# Minibinder designs against steroid delta-isomerase

The target is steroid delta-isomerase from Bacteroidota.

Target sequence: MAQESIETIAEKLAQEQLDAYNNRDADAFILPYAENVKVFNFPDQLLYEGRDEMYGLYGRMFSRTPDLHCKLVNRIVLGNTVIDQEEVTIRKEEPPMRAIAIYKIIDGKIAEVYFIRED

Starting binder: KEEKTEEELDAEAYLADFAGSRRLYKNLRGEPVIASEEEHDEFMRLAKGKTVKEQAKIMLEFARRNKARRQ

A model of the two together, with the target as the first chain:
């Protein structure tokens, strides 16, 4: 019963896209996302929208970055919201970048993403 | 149907996940795009409020500048 909570579902979806990201698997990556997902720089700067757009963007990025790896440093789950503190290696010879990703789950899919970057 | 250069597509793909990152200093092919903190600050100011597609065009101008400065 507790395993079917909204928080369990939200965390599962966030983890599925993280695992796909770390496998550079674009087909798996988009599955947790809503068809009309919106992706922002926090708080309200729209970057792009649509799962089809995401697929093209991430497919290309994955193919160009064989060292890509996102380390999950910490995770907060609250209701339909997952907040991931990340360290992302783009190229192994460069220091990782640090970021926060905020996922909002609506109707069983990730409907909104908000990024906060280290300045 | 839009026709985009490989460089523009690479810029869009980089920005999808890394927009606003202080790590924006080489493109997906490893070529310098932002070579200084001053260029980073300038890019961030120009990119404020813009989508990935709009930011990509700005990034390409920075990339051309940095490529022209290399021997």
């Amino acid at each position: 019963m507790a395993q079917e909570s909204i928080e369990t579902i939200a965390e599962k979806l966030a983890q599925e896209q993280l695992d796909a990201y770390n496998n550079r698997d674009a087909d798996a990556f988009i599955l947790p996302y809503a068809e009309n997902v919106k992706v922002f720089n926090f708080p309200d700067q729209l970057l792009y929208e649509g799962r089809d757009e995401m697929y093209g963007l991430y497919g290309r990025m994955f193919s160009r970055t064989p060292d890509l790896h996102c380390k999950l440093v910490n995770r907060i789950v609250l209701g339909n919201t997952v907040i991931d503190q990340e360290e992302v290696t783009i190229r192994k010879e460069e220091p990782p970048m640090r970021a926060i990703a905020i996922y909002k789950i609506i109707d069983g899919k990730i409907a909104e993403v908000y990024f906060i970057r280290e300045d | 149907k839009e026709e985009k250069t490989e460089e523009e597509l690479d810029a869009e793909a980089y920005l999808a996940d890394f927009a606003g990152s202080r790590r924006l200093y080489k493109n997906l092919r490893g070529e310098p795009v932002i070579a200084s903190e001053e260029e980073h600050d300038e890019f961030m100011r120009l990119a404020k409020g813009k989508t990935v597609k709009e930011q990509a065009k700005i990034m390409l101008e920075f990339a051309r500048r940095n490529k022209a400065r290399r021997q």

All structures and binding effects here are computed predictions, not laboratory measurements.

## 1. R23M

R23M sharply weakens predicted affinity relative to the reference, the best design so far, which here is the starting binder. The binder's loop residue R23 lies against target P95 and M97. Methionine keeps a long side chain but drops the charge, and this variant cannot be placed reliably on the target.

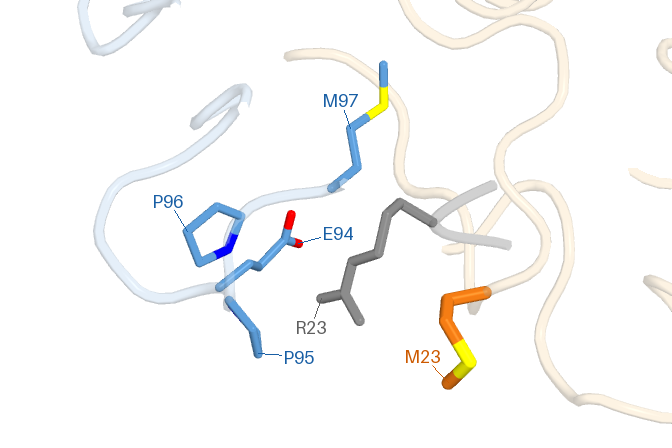
R23M overlaid on the earlier pose near target E94, P95, P96 and M97, with the old side chain gray, the new one orange and target residues blue. These views use one predicted model apiece and draw its polar contacts as dashes; the discussion ignores those that don't recur across predictions.

## 2. F18L+K26D+K53P

Put simply, F18L+K26D+K53P is predicted to make the binder stick far less tightly. Binder F18, in helix 1, rests on the hydrophobic target residues M61, I90 and M97, while both lysines only graze the target. A smaller leucine, a reversed loop charge or a proline in helix 3 could each be costly, and with the binding mode now uncertain, none can be singled out.

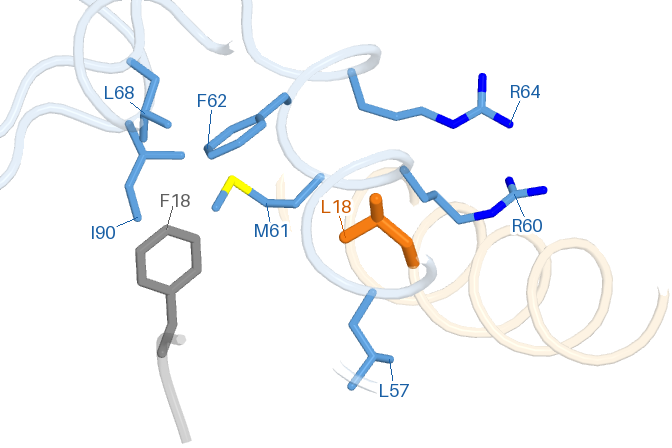
F18L overlaid on the earlier pose near target L57, M61, F62 and I90.

## 3. D10S

In the D10S variant, predicted recognition of the target is much poorer than in the reference. Binder D10, on helix 1, forms salt bridges with target R60 and R64. Serine is short and neutral, so losing that charge pairing probably explains why no dependable complex emerges.

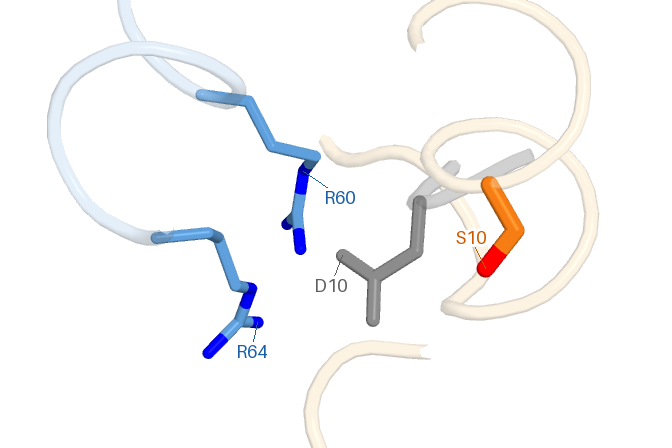
D10S overlaid on the earlier pose beside target R60 and R64.

## 4. S21Y

Following S21Y, the target is expected to be bound far worse. The binder's loop serine only brushes target M97 and R117, whereas the tyrosine hydrogen-bonds to N41 and packs against R117. However, binder R22 loses contact with target E118, and binder A47 loses its backbone hydrogen bond to target Q45. The bulky ring may gain its contacts by shifting the rest of the binder.

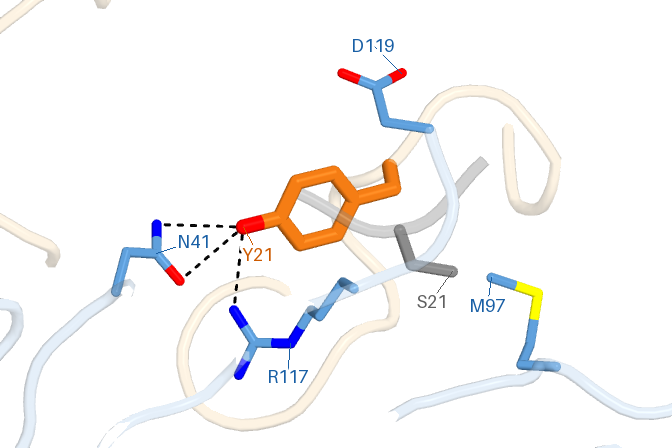
S21Y among target N41, M97, R117 and D119.

## 5. A16T+S21E+Y25L

A16T+S21E+Y25L greatly lowers predicted affinity. Binder A16, in helix 1, sits against target Y48 and L57, where a branched threonine might crowd the fit. The loop residues offer less to go on, since S21 makes only marginal contact and Y25 nothing steady. The variant has no clear pose, and the swaps' effects cannot be separated.

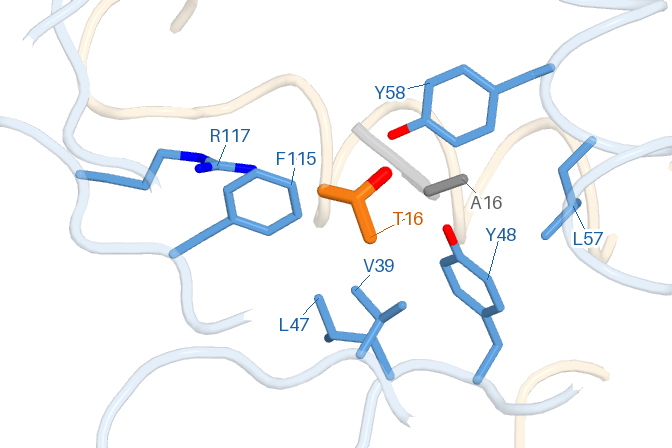
A16T overlaid on the earlier pose near target L47, Y48, L57 and Y58.

## 6. Y25N

Y25N makes the modelled binder stick much less tightly, with no settled position on the target. Binder Y25 has no lasting target contact, so the interface does not explain the loss. The aromatic ring may help shape the binder's own loop.

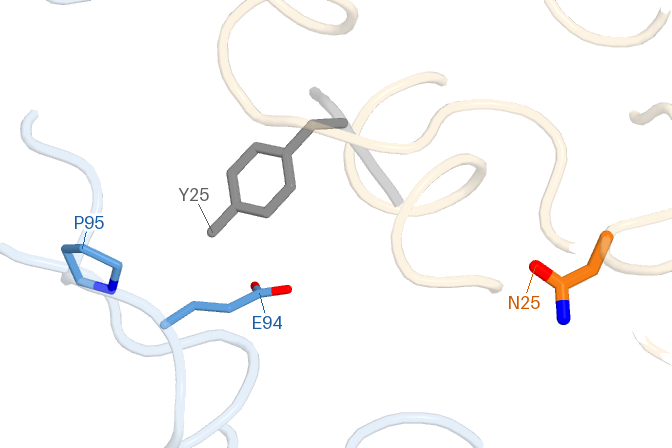
Y25N overlaid on the earlier pose near target E94 and P95.

## 7. D17E

In the D17E variant, predicted recognition improves, and this design becomes the reference. Like the aspartate, the helix 1 glutamate hydrogen-bonds to target Y21 and Y58, packs against them and M61, and makes a backbone hydrogen bond to R117.

Nearby, binder A16 gains a backbone hydrogen bond to target R117, and binder T51 settles against target L47, although binder R22 leaves target E118. The extra methylene plausibly lets the acid reach the tyrosines while the backbone sits more comfortably.

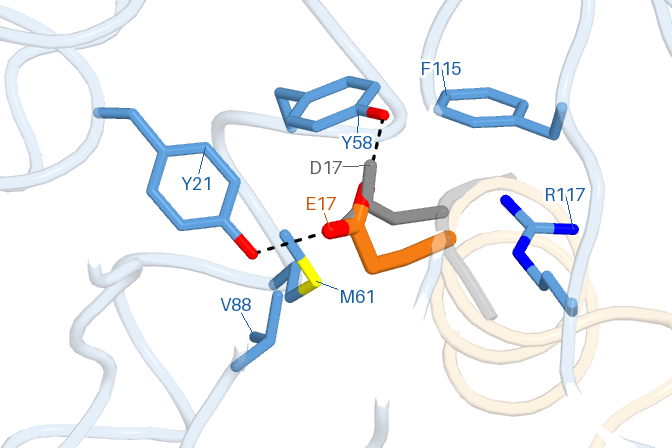
D17E with target Y21, Y58, M61 and R117.

## 8. R23V

Following R23V, predicted binding is far worse than for the reference. Binder R23 now forms a salt bridge with target E94, hydrogen-bonds to the backbone of P95 and packs against M97. Valine has neither the reach nor the polar tip for this, which may be why the variant finds no convincing placement.

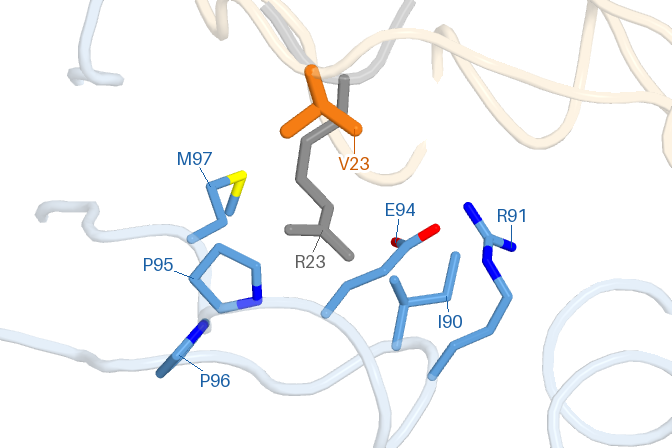
R23V overlaid on the earlier pose near target E94, P95, P96 and M97.

## 9. L28M

L28M strongly weakens predicted affinity and leaves the complex poorly defined. The binder's loop residue L28 packs against target M61 and R64, and its backbone hydrogen-bonds to R91. Methionine is also hydrophobic and could in principle do the same, so these contacts offer no clear reason for the drop.

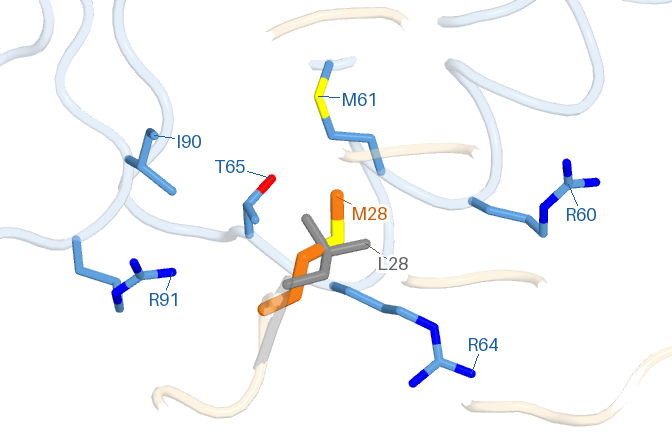
L28M near target M61, R64, T65 and R91.

## 10. G49Y

Put simply, G49Y is predicted to make the binder stick more tightly, and it joins D17E in the reference. Glycine and tyrosine alike merely skim target Q45 from the loop between helices 2 and 3. Elsewhere, binder Y14 gains a hydrogen bond to target R91, while binder R22 loses its salt bridge with target D119. Any benefit appears indirect.

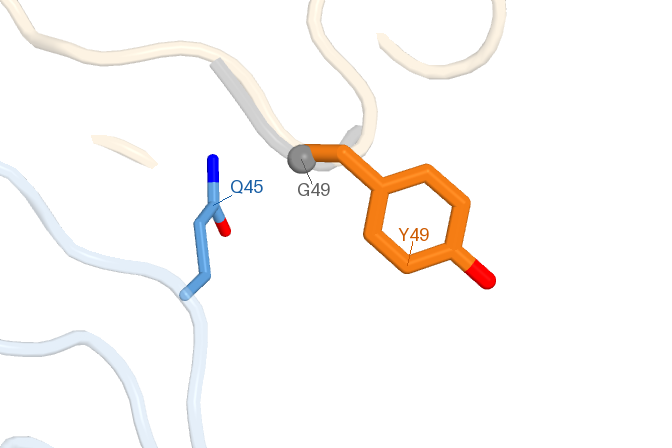
G49Y beside target Q45.

## 11. R23M

In the R23M variant of this newer reference, predicted recognition is much poorer. The arginine pairs with target E94, hydrogen-bonds to the backbone of P95 and P96 and lies on M97, but the methionine holds no steady contact. Hydrogen bonds from binder Y14, A16 and R22 to target R91, R117 and D119, respectively, also disappear. In this setting, removing the arginine seems to disturb the interface well beyond its own position.

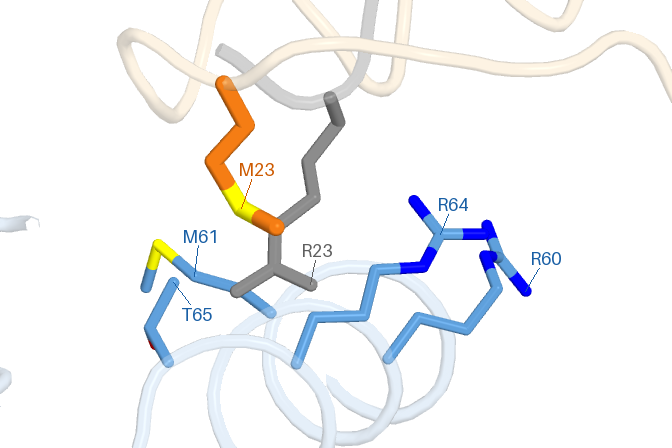
R23M with the old binder overlaid on the new pose, showing target R60, M61, R64 and T65.

## 12. E6K

Following E6K, the target is expected to be bound far worse, and no trustworthy pose remains. Binder E6, a helical turn from D10, shares its salt-bridge partners, target R60 and R64. Lysine puts a positive charge opposite these arginines, probably turning attraction into repulsion.

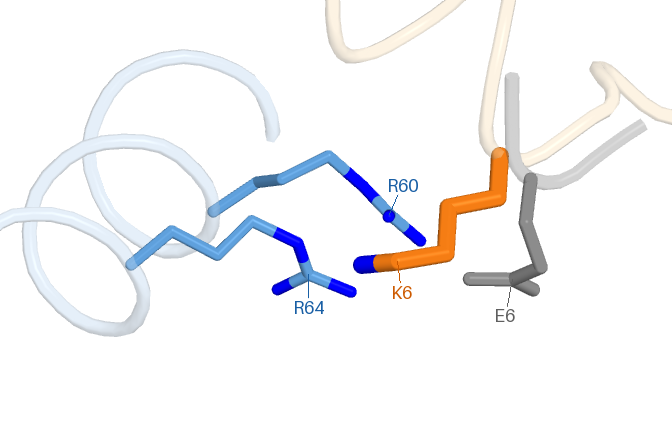
E6K overlaid on the earlier pose beside target R60 and R64.

## 13. L9D

L9D weakens predicted affinity. Binder L9, on helix 1, packs against target R60, and aspartate keeps that contact while adding a salt bridge. Yet binder E17 now lies close to target E86 and binder R29 close to target R64, both like-charge pairings, and binder Y14 loses its bond to target R91. An exposed salt bridge may not repay those shifts and the loss of leucine's nonpolar surface.

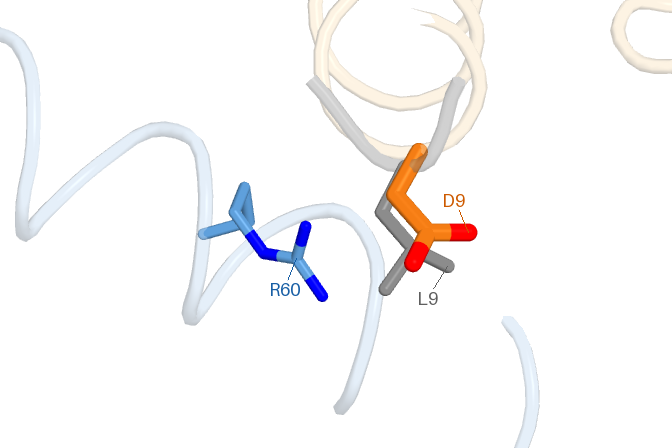
L9D beside target R60.

## 14. R23L

R23L makes the modelled binder stick far less tightly. Leucine could cover target M97, but it cannot reproduce the arginine's bonds to E94 and the backbone of P95 and P96. The variant's position on the target is uncertain, again suggesting that this reference depends on those polar links.

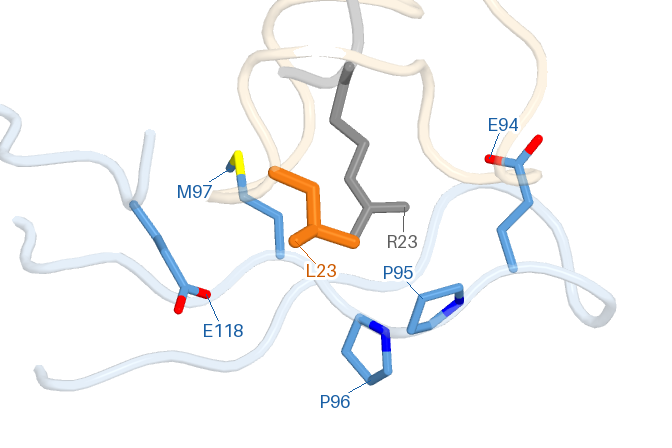
R23L overlaid on the earlier pose near target E94, P95, P96 and M97.

## 15. E17S+F18K+Q55M

In the E17S+F18K+Q55M variant, predicted recognition is far poorer than in the reference. Binder S17 lacks the glutamate's hydrogen bonds to target Y21 and Y58. Binder K18 leaves the target's V88, I90 and M97 patch, instead forming a salt bridge with E86 and a hydrogen bond to Y103. Position 55, in helix 3, stays peripheral.

The backbone shifts too, with binder A16 and A19 losing bonds to target R117 and N41, while binder L15 gains one to R117. The new contacts apparently do not make up for the old, though no single swap can be blamed.

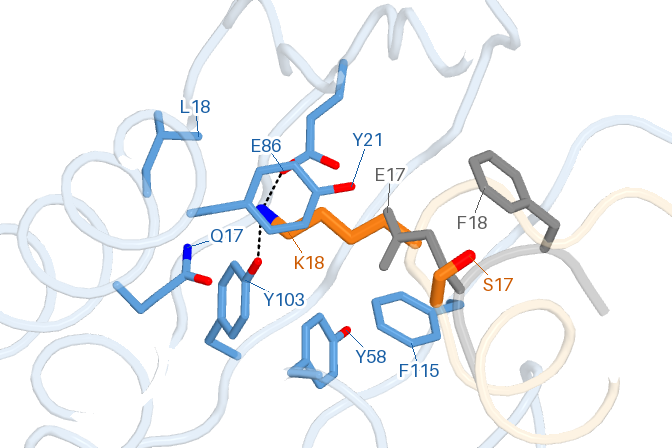
F18K and E17S with the old binder overlaid on the new pose, showing target Y21, Y58, E86, Y103 and F115.

## 16. R22Y

Following R22Y, predicted binding is worse than for the reference. The binder's loop arginine packs on target D119 and hydrogen-bonds to its backbone, whereas tyrosine hardly reaches it. Neighboring binder R23 also loses its bonds to target E94 and P95. Gains elsewhere, including binder A13 against target M61, seem too small to offset the loosened loop.

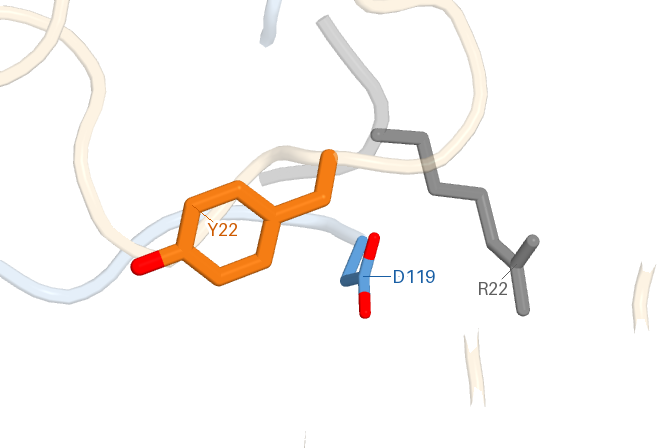
R22Y beside target D119.

## 17. R23M+L28M+H40F

R23M+L28M+H40F improves predicted affinity, and all three swaps enter the reference. Binder M23 gives up the arginine's polar bonds but keeps its packing on target M97. Binder M28 retains the backbone bond to target R91 and spreads across M61, R64 and T65, where the leucine in the outgoing reference packs only on R64. Binder F40, in helix 2, lightly touches target D119.

The gain comes despite binder Y14 losing its bond to target R91 and binder V52 leaving target Y48. Broader packing may compensate, but R23M and L28M each fare far worse alone in earlier references, and H40F is never tested alone, so the credit belongs to the combination.

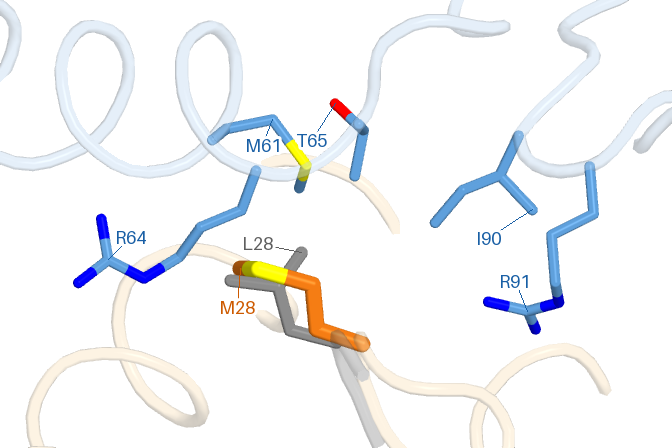
L28M with target M61, R64, T65, I90 and R91.

## 18. Y49G

Put simply, Y49G is predicted to leave the binder sticking about as tightly as before, and the reference keeps Y49. Either residue makes only glancing contact with target Q45. Whatever the tyrosine contributes in design 10 appears dispensable in this context.

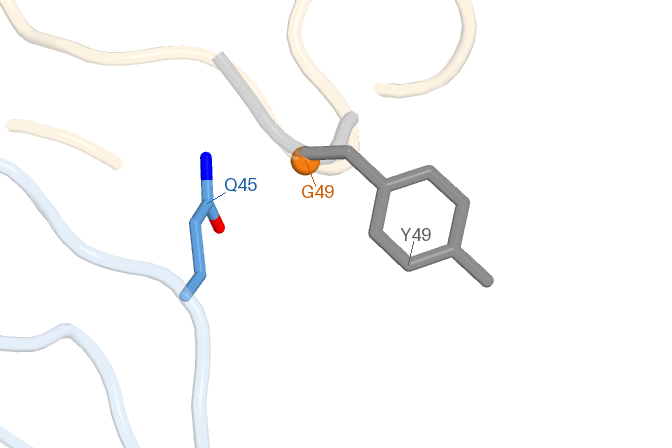
Y49G beside target Q45.

## The overall best design

Design 17 is the best overall, carrying D17E+R23M+L28M+H40F+G49Y. Its predicted binding is far better than that of the starting binder, and its interface is modelled with confidence.

Final binder: KEEKTEEELDAEAYLAEFAGSRMLYKNMRGEPVIASEEEFDEFMRLAKYKTVKEQAKIMLEFARRNKARRQ

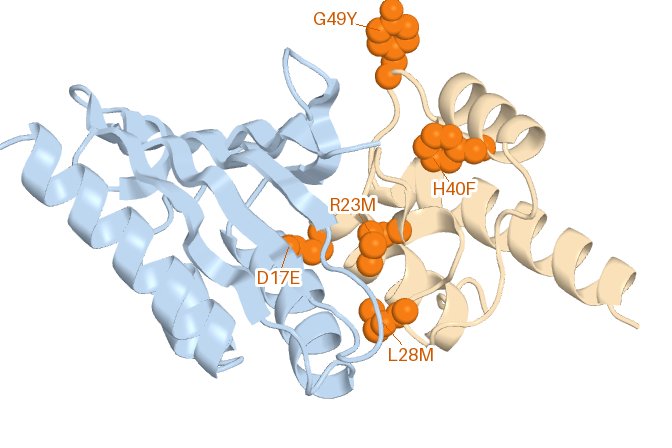
The whole final complex, with the target pale blue, the binder pale orange and side chains that differ from the start as orange spheres.

## What this target wants

The predictions favor a helix with acids at binder positions 6 and 10, facing target R60 and R64, and leucine rather than another acid at 9. At 17 they prefer glutamate to aspartate for reaching target Y21 and Y58. The best design also keeps alanines at 13 and 16 against target L57, and phenylalanine at 18 on target V88, I90 and M97. Swaps at 16 and 18 are tested only in combinations, so those preferences are less certain.

In the following loop, the predictions favor a small serine at 21, arginine at 22 beside target D119, and tyrosine at 25. Position 23 does best as arginine, reaching target E94, unless methionine arrives together with M28 and F40. Backbone hydrogen bonds from binder 16, 17 and 19 to target R117, and from binder 47, 50 and 52 to target Q45 and L47, complete the modelled interface, though side-chain preferences at 47, 50 and 52 are untested.

The predictions argue against removing or reversing the acids opposite the target's arginines, putting a bulky ring at 21 or 22, and making a lone hydrophobic swap at 23. They also favor judging each swap by the whole interface, since a new local bond can come with larger losses elsewhere, and swaps that hurt separately can help as part of a set.